# Binding the helical face of a mycobacterial STAS domain

The surface covered by this binder combines a helix bearing aspartates, a short strand, a leucine-rich loop and a long helix with a hydrophobic side. It belongs to a STAS domain-containing protein from Mycobacteriaceae, and the binder is an 81-residue minibinder with four helices. All structures and binding effects here are computed, and none comes from an experiment.

Target sequence: MPAEVRACSRHLATVVSVRGEVTAADVDAVVEQVRRFVLPDTAFVLDLSRLTDVAPEGAALLTVIDDDCAAAGVEWALVSGPAAEALLDEPIRDRLLPLVKSVADALHDFADAMTTRRSLLLPMLKRSA

Starting binder: SLEELEEALEAAKNYKSPEEYEELKKKFEKVKEIYEELVKKGYRYKRAAKLLEAAEKAKKAGNPEAFVYFFRNFLVVLLAN

This is the structural model for those sequences.
Amino acid sequence: MPAEVRACSRHLATVVSVRGEVTAADVDAVVEQVRRFVLPDTAFVLDLSRLTDVAPEGAALLTVIDDDCAAAGVEWALVSGPAAEALLDEPIRDRLLPLVKSVADALHDFADAMTTRRSLLLPMLKRSA
Amino acid sequence: SLEELEEALEAAKNYKSPEEYEELKKKFEKVKEIYEELVKKGYRYKRAAKLLEAAEKAKKAGNPEAFVYFFRNFLVVLLAN
């Protein structure tokens, strides 16, 4: 099955899933489809749990999204899966990517972080200034 | 202050050359002081702590590219909307 990219806007994040098979020939196209959903002011979830196969070149999906989110100041989370685990070798693991077990866990974590920022972090920083 | 954290993030995002590395290390030390005060007041977020630790390790190892990578990501996590 060719790779399919689907995006869903949730309250706390944009959730993008990639399904099917990512080949060396189509990895660049998949990366471009996914990265357009990295939006300012919205957290991002990349869900790879439904991939059935991924060529080693698919590591670009992880590194490009990681770099784009950092450049945009966007927090993100990664949901892996059986096929995507092959991409998580030592160089990729050394990036300390924001792995979570599920989309639901990612959204829960983003909600908690938002509450902490509003109730604790921002009031403290504004007072100290 | 919040402004100091935002300035550090912009500097880390725009890092291009070794000359900028010494300035970023100075900003990192100030950011660590701010972060330590936040932790004393109850700020707890595992991802932020992991990224700060990784940035510190990269700095001690003399690895500018890894330092900037982890410091930038730490600031993103700390300041995300």

Every substitution is made in the binder. Each design is compared with the parent sequence, meaning the best one so far.

## Helix 4 and the ends of the binder

Problem: Ala80, in the binder's tail, hydrogen-bonds through its backbone to target Arg117. What does Ala80Ser do?

Solution: It is predicted to impair binding. Serine keeps the bond and also touches target Glu75. A hydroxyl may be costly to shield from water here, though the contacts show no clear cause.

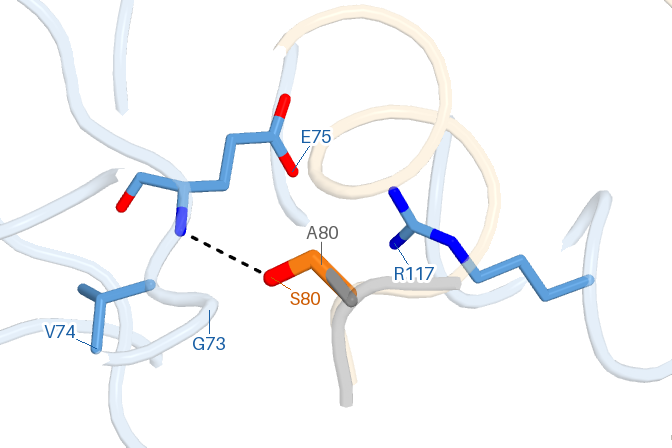
Ala80Ser near target Glu75 and Arg117, with the old side chain in gray, the new one in orange and target residues in blue. Dashes in these pictures mark polar contacts in a single prediction; the text counts only contacts that most of the models share.

Problem: Tyr69, on helix 4, lies against target Asp66 and Arg95, hydrogen-bonding to the aspartate and to the arginine's backbone. How does Tyr69Lys fare?

Solution: Computed binding goes down. Lysine forms salt bridges with target Asp66 and Asp67 but brings positive charge close to Arg95. The ion pairs apparently cannot replace tyrosine's ring and hydroxyl.

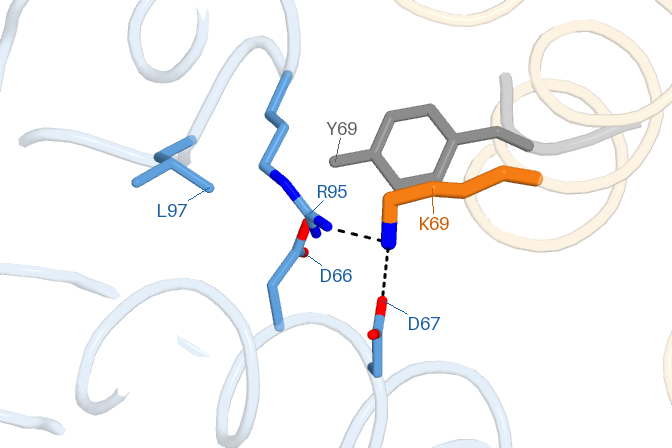
Tyr69Lys with target Asp66, Asp67 and Arg95.

Problem: Phe70, on helix 4, rests on target Leu96, and Ala80 bonds to target Arg117. What follows from Phe70Ile + Ala80Leu?

Solution: The modelled interface deteriorates sharply. The binder can no longer be placed reliably, so new contacts cannot be read. Losing the ring, enlarging the tail residue or both could be responsible.

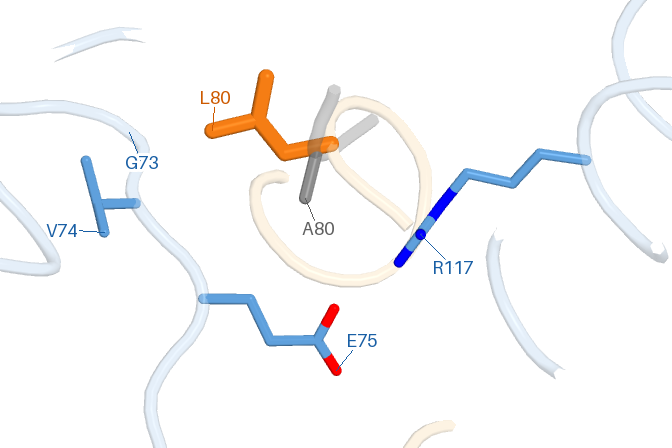
Ala80Leu, overlaid on the parent's pose, near target Val74, Glu75 and Arg117.

Problem: Leu2, on helix 1, touches target Leu122 and Leu125, while the backbone of Val77, on helix 4, bonds to target Arg117. What is the effect of Leu2Phe + Val77Gln?

Solution: The modelled interaction gets weaker. Phe2 reaches target Arg117, Leu121 and Leu125, but Gln77 loses the backbone bond and only grazes target Glu75. Binder Tyr45 loses its hydrogen bond to Glu75, and binder Leu78 leaves Leu121. These losses may outweigh the ring's new contacts.

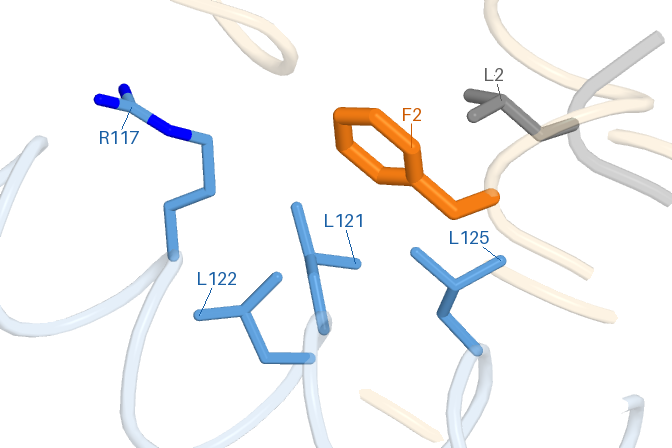
Leu2Phe among target Arg117, Leu121, Leu122 and Leu125.

Problem: Lys13, on helix 1, hydrogen-bonds to the backbone of target Ala71. Asn73, on helix 4, brushes target Asp66 and Ala70. What happens with Lys13Ala + Asn73Ala?

Solution: Computed binding falls steeply, and no dependable pose emerges. Methyl groups cannot hydrogen-bond, so this edge may lose its polar support, but the two substitutions cannot be judged separately.

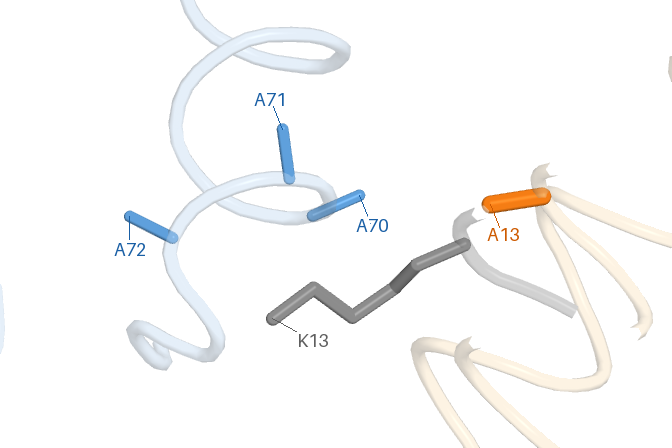
Lys13Ala, overlaid on the parent's pose, beside target Ala70, Ala71 and Ala72.

## Helices 2 and 3 and their neighbors

Problem: Leu38, on helix 2, sits against target Leu121 and Met124, and Val77 bonds to target Arg117. How does Leu38Val + Val77Glu compare?

Solution: The pair is predicted to impair binding severely. Val38 keeps both partners and Glu77 keeps the backbone bond, but its carboxylate lies near target Glu75, which binder Tyr45 no longer contacts. Charge repulsion is a plausible contributor, as is valine's shorter reach.

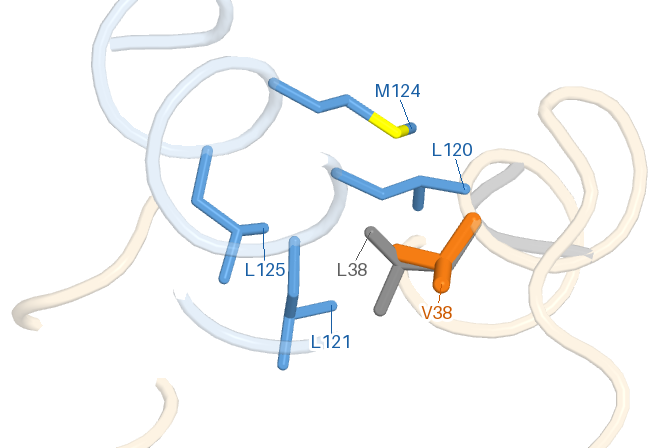
Leu38Val facing target Leu121 and Met124.

Problem: Ala80 meets target Arg117 through its backbone. What does Ala80Gln bring?

Solution: The modelled interaction gets much weaker. Glutamine retains the bond and adds contacts with target Val74 and Glu75, while distant binder Leu2 leaves target Leu122. Together with the serine result, this suggests that the site poorly accommodates side chains larger or more polar than alanine.

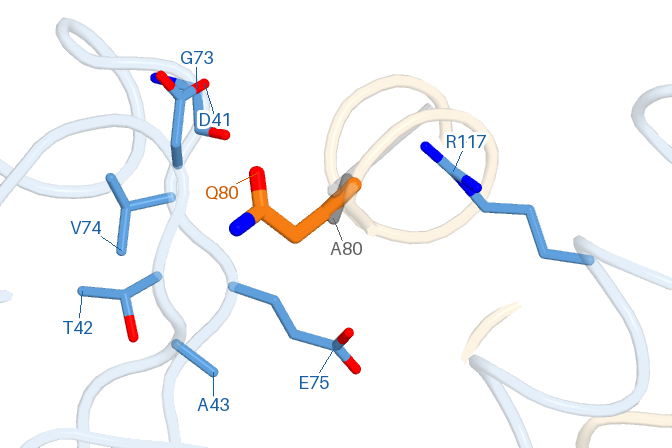
Ala80Gln near target Val74, Glu75 and Arg117.

Problem: Ala61, on helix 3, has no lasting contact with the target. What is the result of Ala61Glu?

Solution: Computed binding goes up, and this design becomes the parent sequence. Glu61 also stays clear of the target, so contacts do not explain the gain. An effect on the binder's own fold or charge is possible.

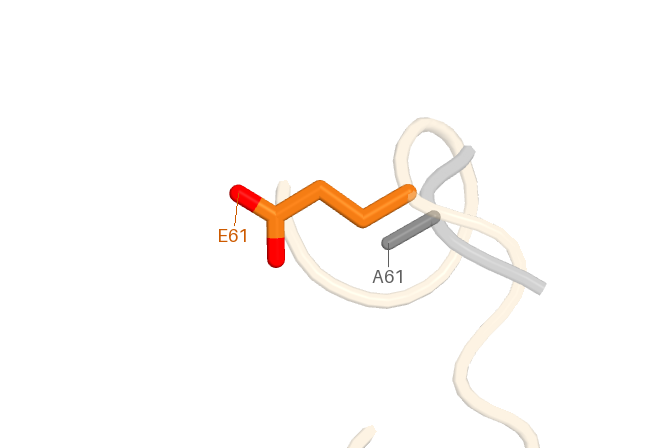
Ala61Glu, with no target residue near enough to be drawn.

Problem: Ser1 touches target Ala129, and Leu79, on helix 4, skims target Arg117. What does Ser1Ala + Leu79Ala do?

Solution: The modelled interface deteriorates greatly. Ala1 shifts to target Leu125, and Ala79 is out of contact. Binder Tyr45 loses its packing against target Glu75 and Ala113, and binder Leu78 leaves target Leu121. Leu79 may brace its neighbors, although its effect is not isolated.

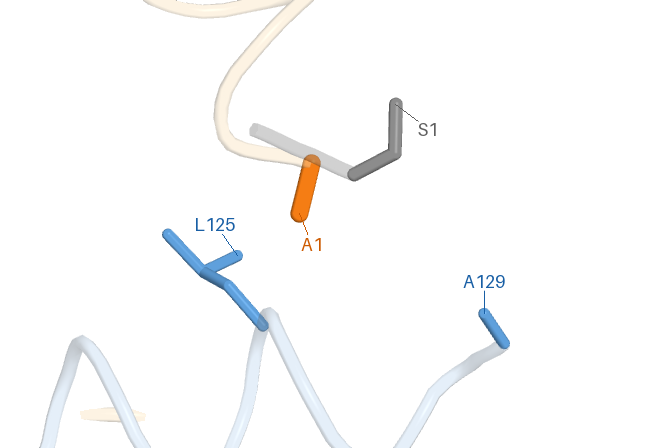
Ser1Ala with target Leu125 and Ala129.

Problem: Lys41, on helix 2, lies along target Met124, and Phe70 covers target Leu96. How does Lys41Trp + Phe70Leu fare?

Solution: Computed binding drops a long way. Both new residues keep those partners, but binder Tyr69 loses its packing against target Asp66 and trades its bond to the backbone of target Arg95 for one to the side chain. Phe70's ring may help position Tyr69, though the bulky tryptophan could also be at fault.

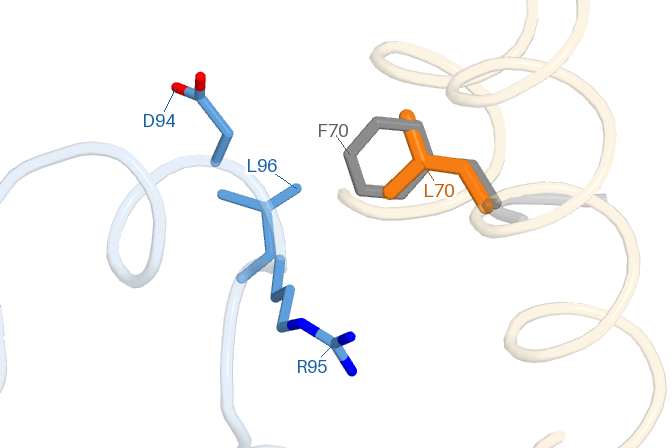
Phe70Leu beside target Asp94, Arg95 and Leu96.

## The Tyr45 loop and the hydrophobic contacts

Problem: Tyr45, in the loop after helix 2, hydrogen-bonds to target Glu75 and lies against both it and Ala113. What follows from Tyr45Trp?

Solution: It is predicted to impair binding greatly. Tryptophan touches target Asp109 and Ala113 but leaves Glu75. With nothing else substituted, the likely lesson is that a larger ring cannot stand in for a hydroxyl placed to meet that carboxylate.

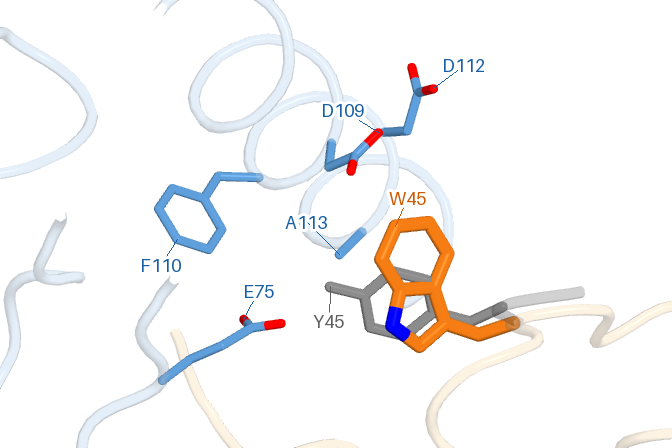
Tyr45Trp among target Glu75, Asp109 and Ala113.

Problem: Leu2 contacts target Leu125, and Val76, on helix 4, nestles against target Gly73 and Val74. What is the effect of Leu2Asn + Val76Asn?

Solution: The modelled interaction becomes far weaker. Asn2 still touches Leu125, while Asn76 swaps its packing for a hydrogen bond to the backbone of target Ala70. Binder Lys13, Arg72 and Leu78 lose contacts too. Polar amides probably make poor replacements at these nonpolar spots.

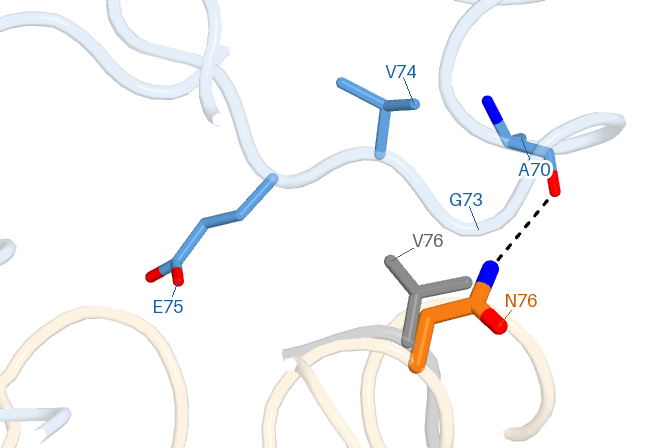
Val76Asn near target Ala70, Gly73 and Val74.

Problem: Lys13 touches target Ala71 and bonds to its backbone. Ile34, on helix 2, just reaches target Met124 and Leu125. What happens with Lys13Tyr + Ile34Gln?

Solution: The modelled interface deteriorates markedly. Tyr13 lies against target Ala70 and Ala71 and bonds to the Ala70 backbone, while binder Arg72 loses its contact there. Gln34 only brushes Leu125. The ring may displace Arg72, or glutamine may unsettle the binder's own packing.

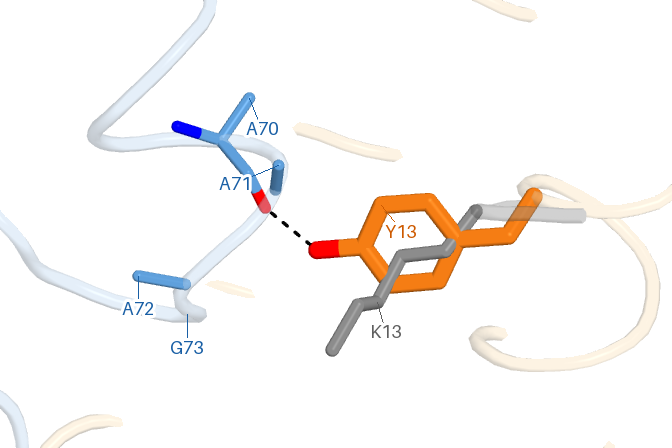
Lys13Tyr beside target Ala70 and Ala71.

Problem: Leu2 meets target Leu125, and Tyr45 engages target Glu75 and Ala113. How does Leu2Met + Tyr45Leu compare?

Solution: Computed binding goes down. Met2 preserves its contact, Leu45 keeps only Ala113, and binder Leu78 leaves target Leu121. As with tryptophan at position 45, the missing bond to Glu75 is a likely factor, though methionine may contribute.

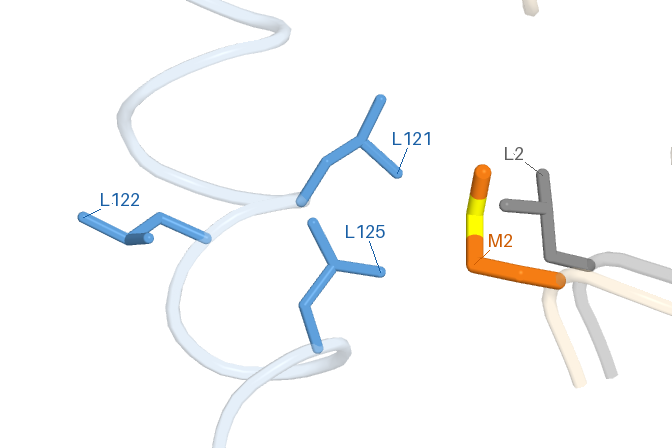
Leu2Met near target Leu121, Leu122 and Leu125.

Problem: In this parent sequence, Leu38 touches target Leu121, Met124 and Leu125, and Val77 rests against target Glu75. What does Leu38Trp + Val77Ile do?

Solution: The modelled interaction weakens. Ile77 stays at Glu75 and adds a backbone bond to target Arg117. Trp38 contacts target Arg117, Leu120 and Leu121, leaving Met124 and Leu125, and binder Leu78 loses Leu121. The large indole may crowd a patch that leucine fits.

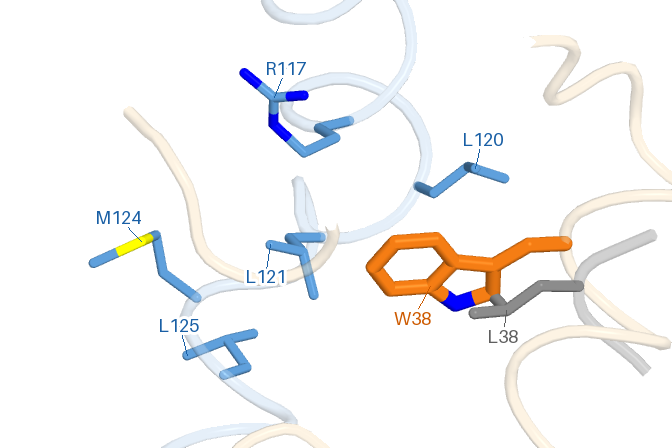
Leu38Trp among target Arg117, Leu120, Leu121, Met124 and Leu125.

## Around the target's acidic helix and strand

Problem: Leu52, on helix 3, has no persistent target partner, and Asn73 lightly touches target Asp66 and Ala70. What is the result of Leu52Phe + Asn73Arg?

Solution: The modelled interface improves, and both substitutions join the parent sequence. Arg73 forms salt bridges with target Asp66 and Asp67 and lies against Ala70, despite the nearby positive charge of target Arg95. Binder Lys13 loses its hydrogen bond, and binder Tyr69 its packing against Asp66.

Unlike lysine at position 69, this arginine reaches the aspartates without removing the tyrosine, which plausibly explains the gain. Phe52 stays off the target but could help within the fold.

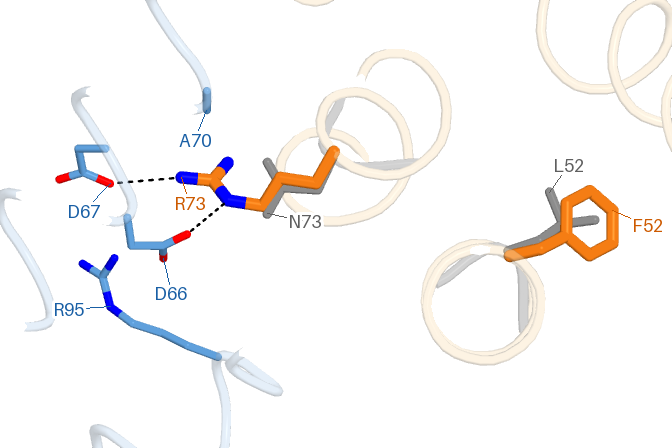
Asn73Arg and Leu52Phe, with target Asp66, Asp67, Ala70 and Arg95.

Problem: Neither Leu9 nor Ala12, both on helix 1, consistently touches the target. What follows from Leu9Lys + Ala12Val?

Solution: The pair is predicted to improve binding and enters the parent sequence. Lys9 grazes target Gly73, Val12 remains out of contact, and binder Ala80 now touches target Glu75. These small shifts do not clearly account for the gain.

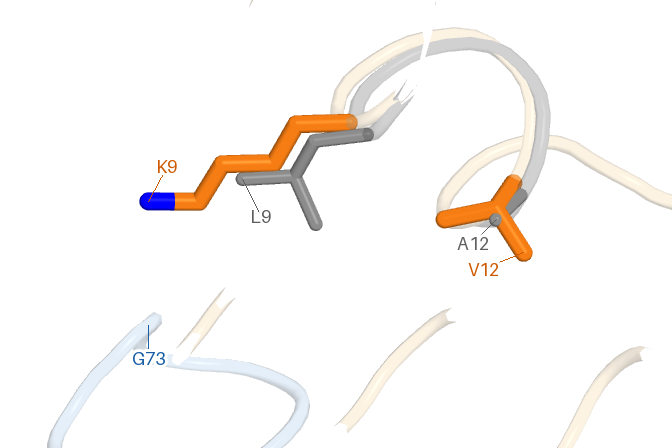
Leu9Lys and Ala12Val, with target Gly73.

Problem: Arg72, on helix 4, lies against target Ala70, while Ala80 touches target Glu75 and bonds to Arg117. How does Arg72Glu + Ala80Leu fare?

Solution: Computed binding declines. Glu72 only skims target Ala70 and Ala71. Leu80 keeps the bond and presses against target Val74, Glu75 and Arg117, while binder Lys13 and Tyr69 regain their lost contacts. Negative charge near an acidic helix, or extra bulk at position 80, may outweigh these additions.

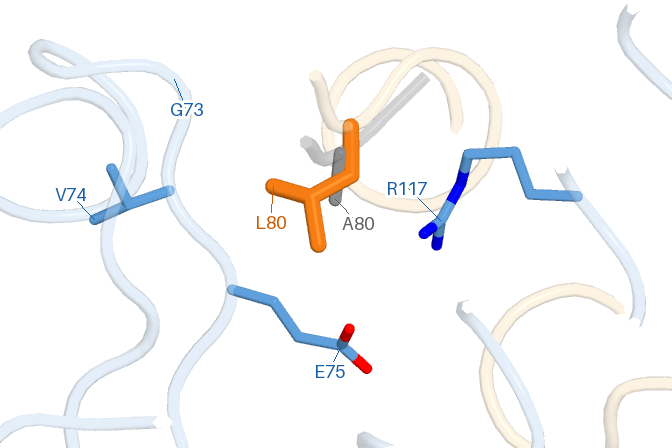
Ala80Leu near target Val74, Glu75 and Arg117.

Problem: Tyr69 hydrogen-bonds to target Asp66 and the backbone of target Arg95, and leans on that arginine. What does Tyr69Val do?

Solution: The modelled interaction gets weaker. Valine loses touch with the target, and a new bond from binder Arg72 to the backbone of target Ala70 does not compensate. As with lysine, the loss of both ring and hydroxyl is the probable cause.

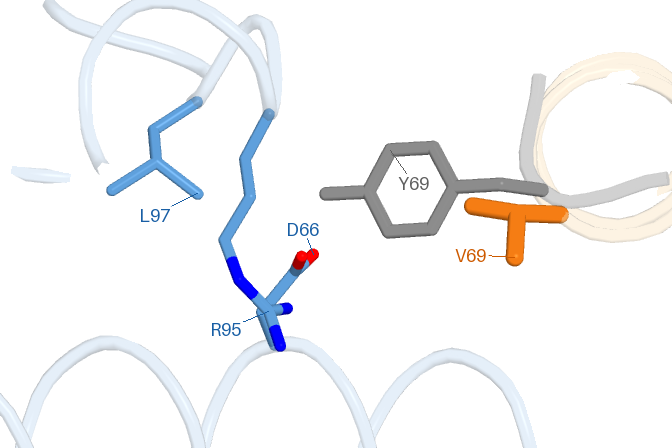
Tyr69Val with target Asp66, Arg95 and Leu97.

## The whole interface

The best design carries Leu9Lys + Ala12Val + Leu52Phe + Ala61Glu + Asn73Arg. It is predicted to bind far better than the starting binder, and its interface is modelled with confidence.

Final binder: SLEELEEAKEAVKNYKSPEEYEELKKKFEKVKEIYEELVKKGYRYKRAAKLFEAAEKAKKEGNPEAFVYFFRRFLVVLLAN

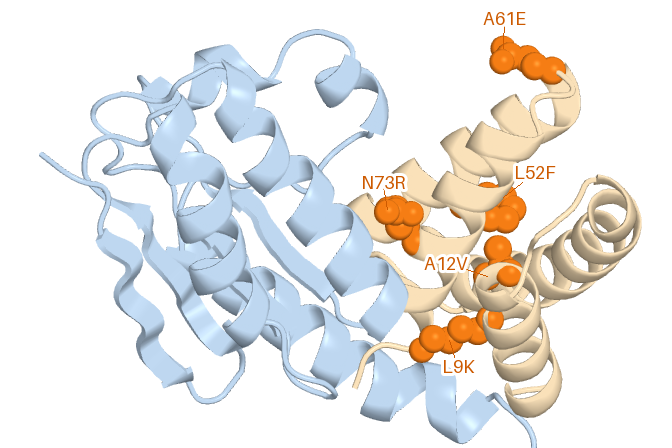
The final complex, with the target in pale blue, the binder in pale orange and the side chains that differ from the start as orange spheres.

The predictions favor tyrosines at binder positions 45 and 69, the first bonding to target Glu75 and the second linking target Asp66 and Arg95. They also favor a small alanine at 80, whose backbone joins that of binder Leu78 in holding target Arg117. Single substitutions support all three choices.

Paired substitutions give less certain support for arginine at 73, facing target Asp66 and Asp67, and for keeping Lys13 and Arg72 along the same edge. The favored nonpolar contacts are binder Phe70 on target Leu96, binder Val76 on target Gly73 and Val74, and binder Leu2 and Leu38 on the patch formed by target Leu121, Met124 and Leu125. Binder Glu61, Phe52, Lys9 and Val12 accompany predicted gains with little or no target contact.

The predictions argue against replacing either tyrosine or enlarging Ala80 and, more tentatively, against acidic residues at 72 or 77, polar groups at the nonpolar contacts, shortening Leu79 and tryptophan at 38 or 41.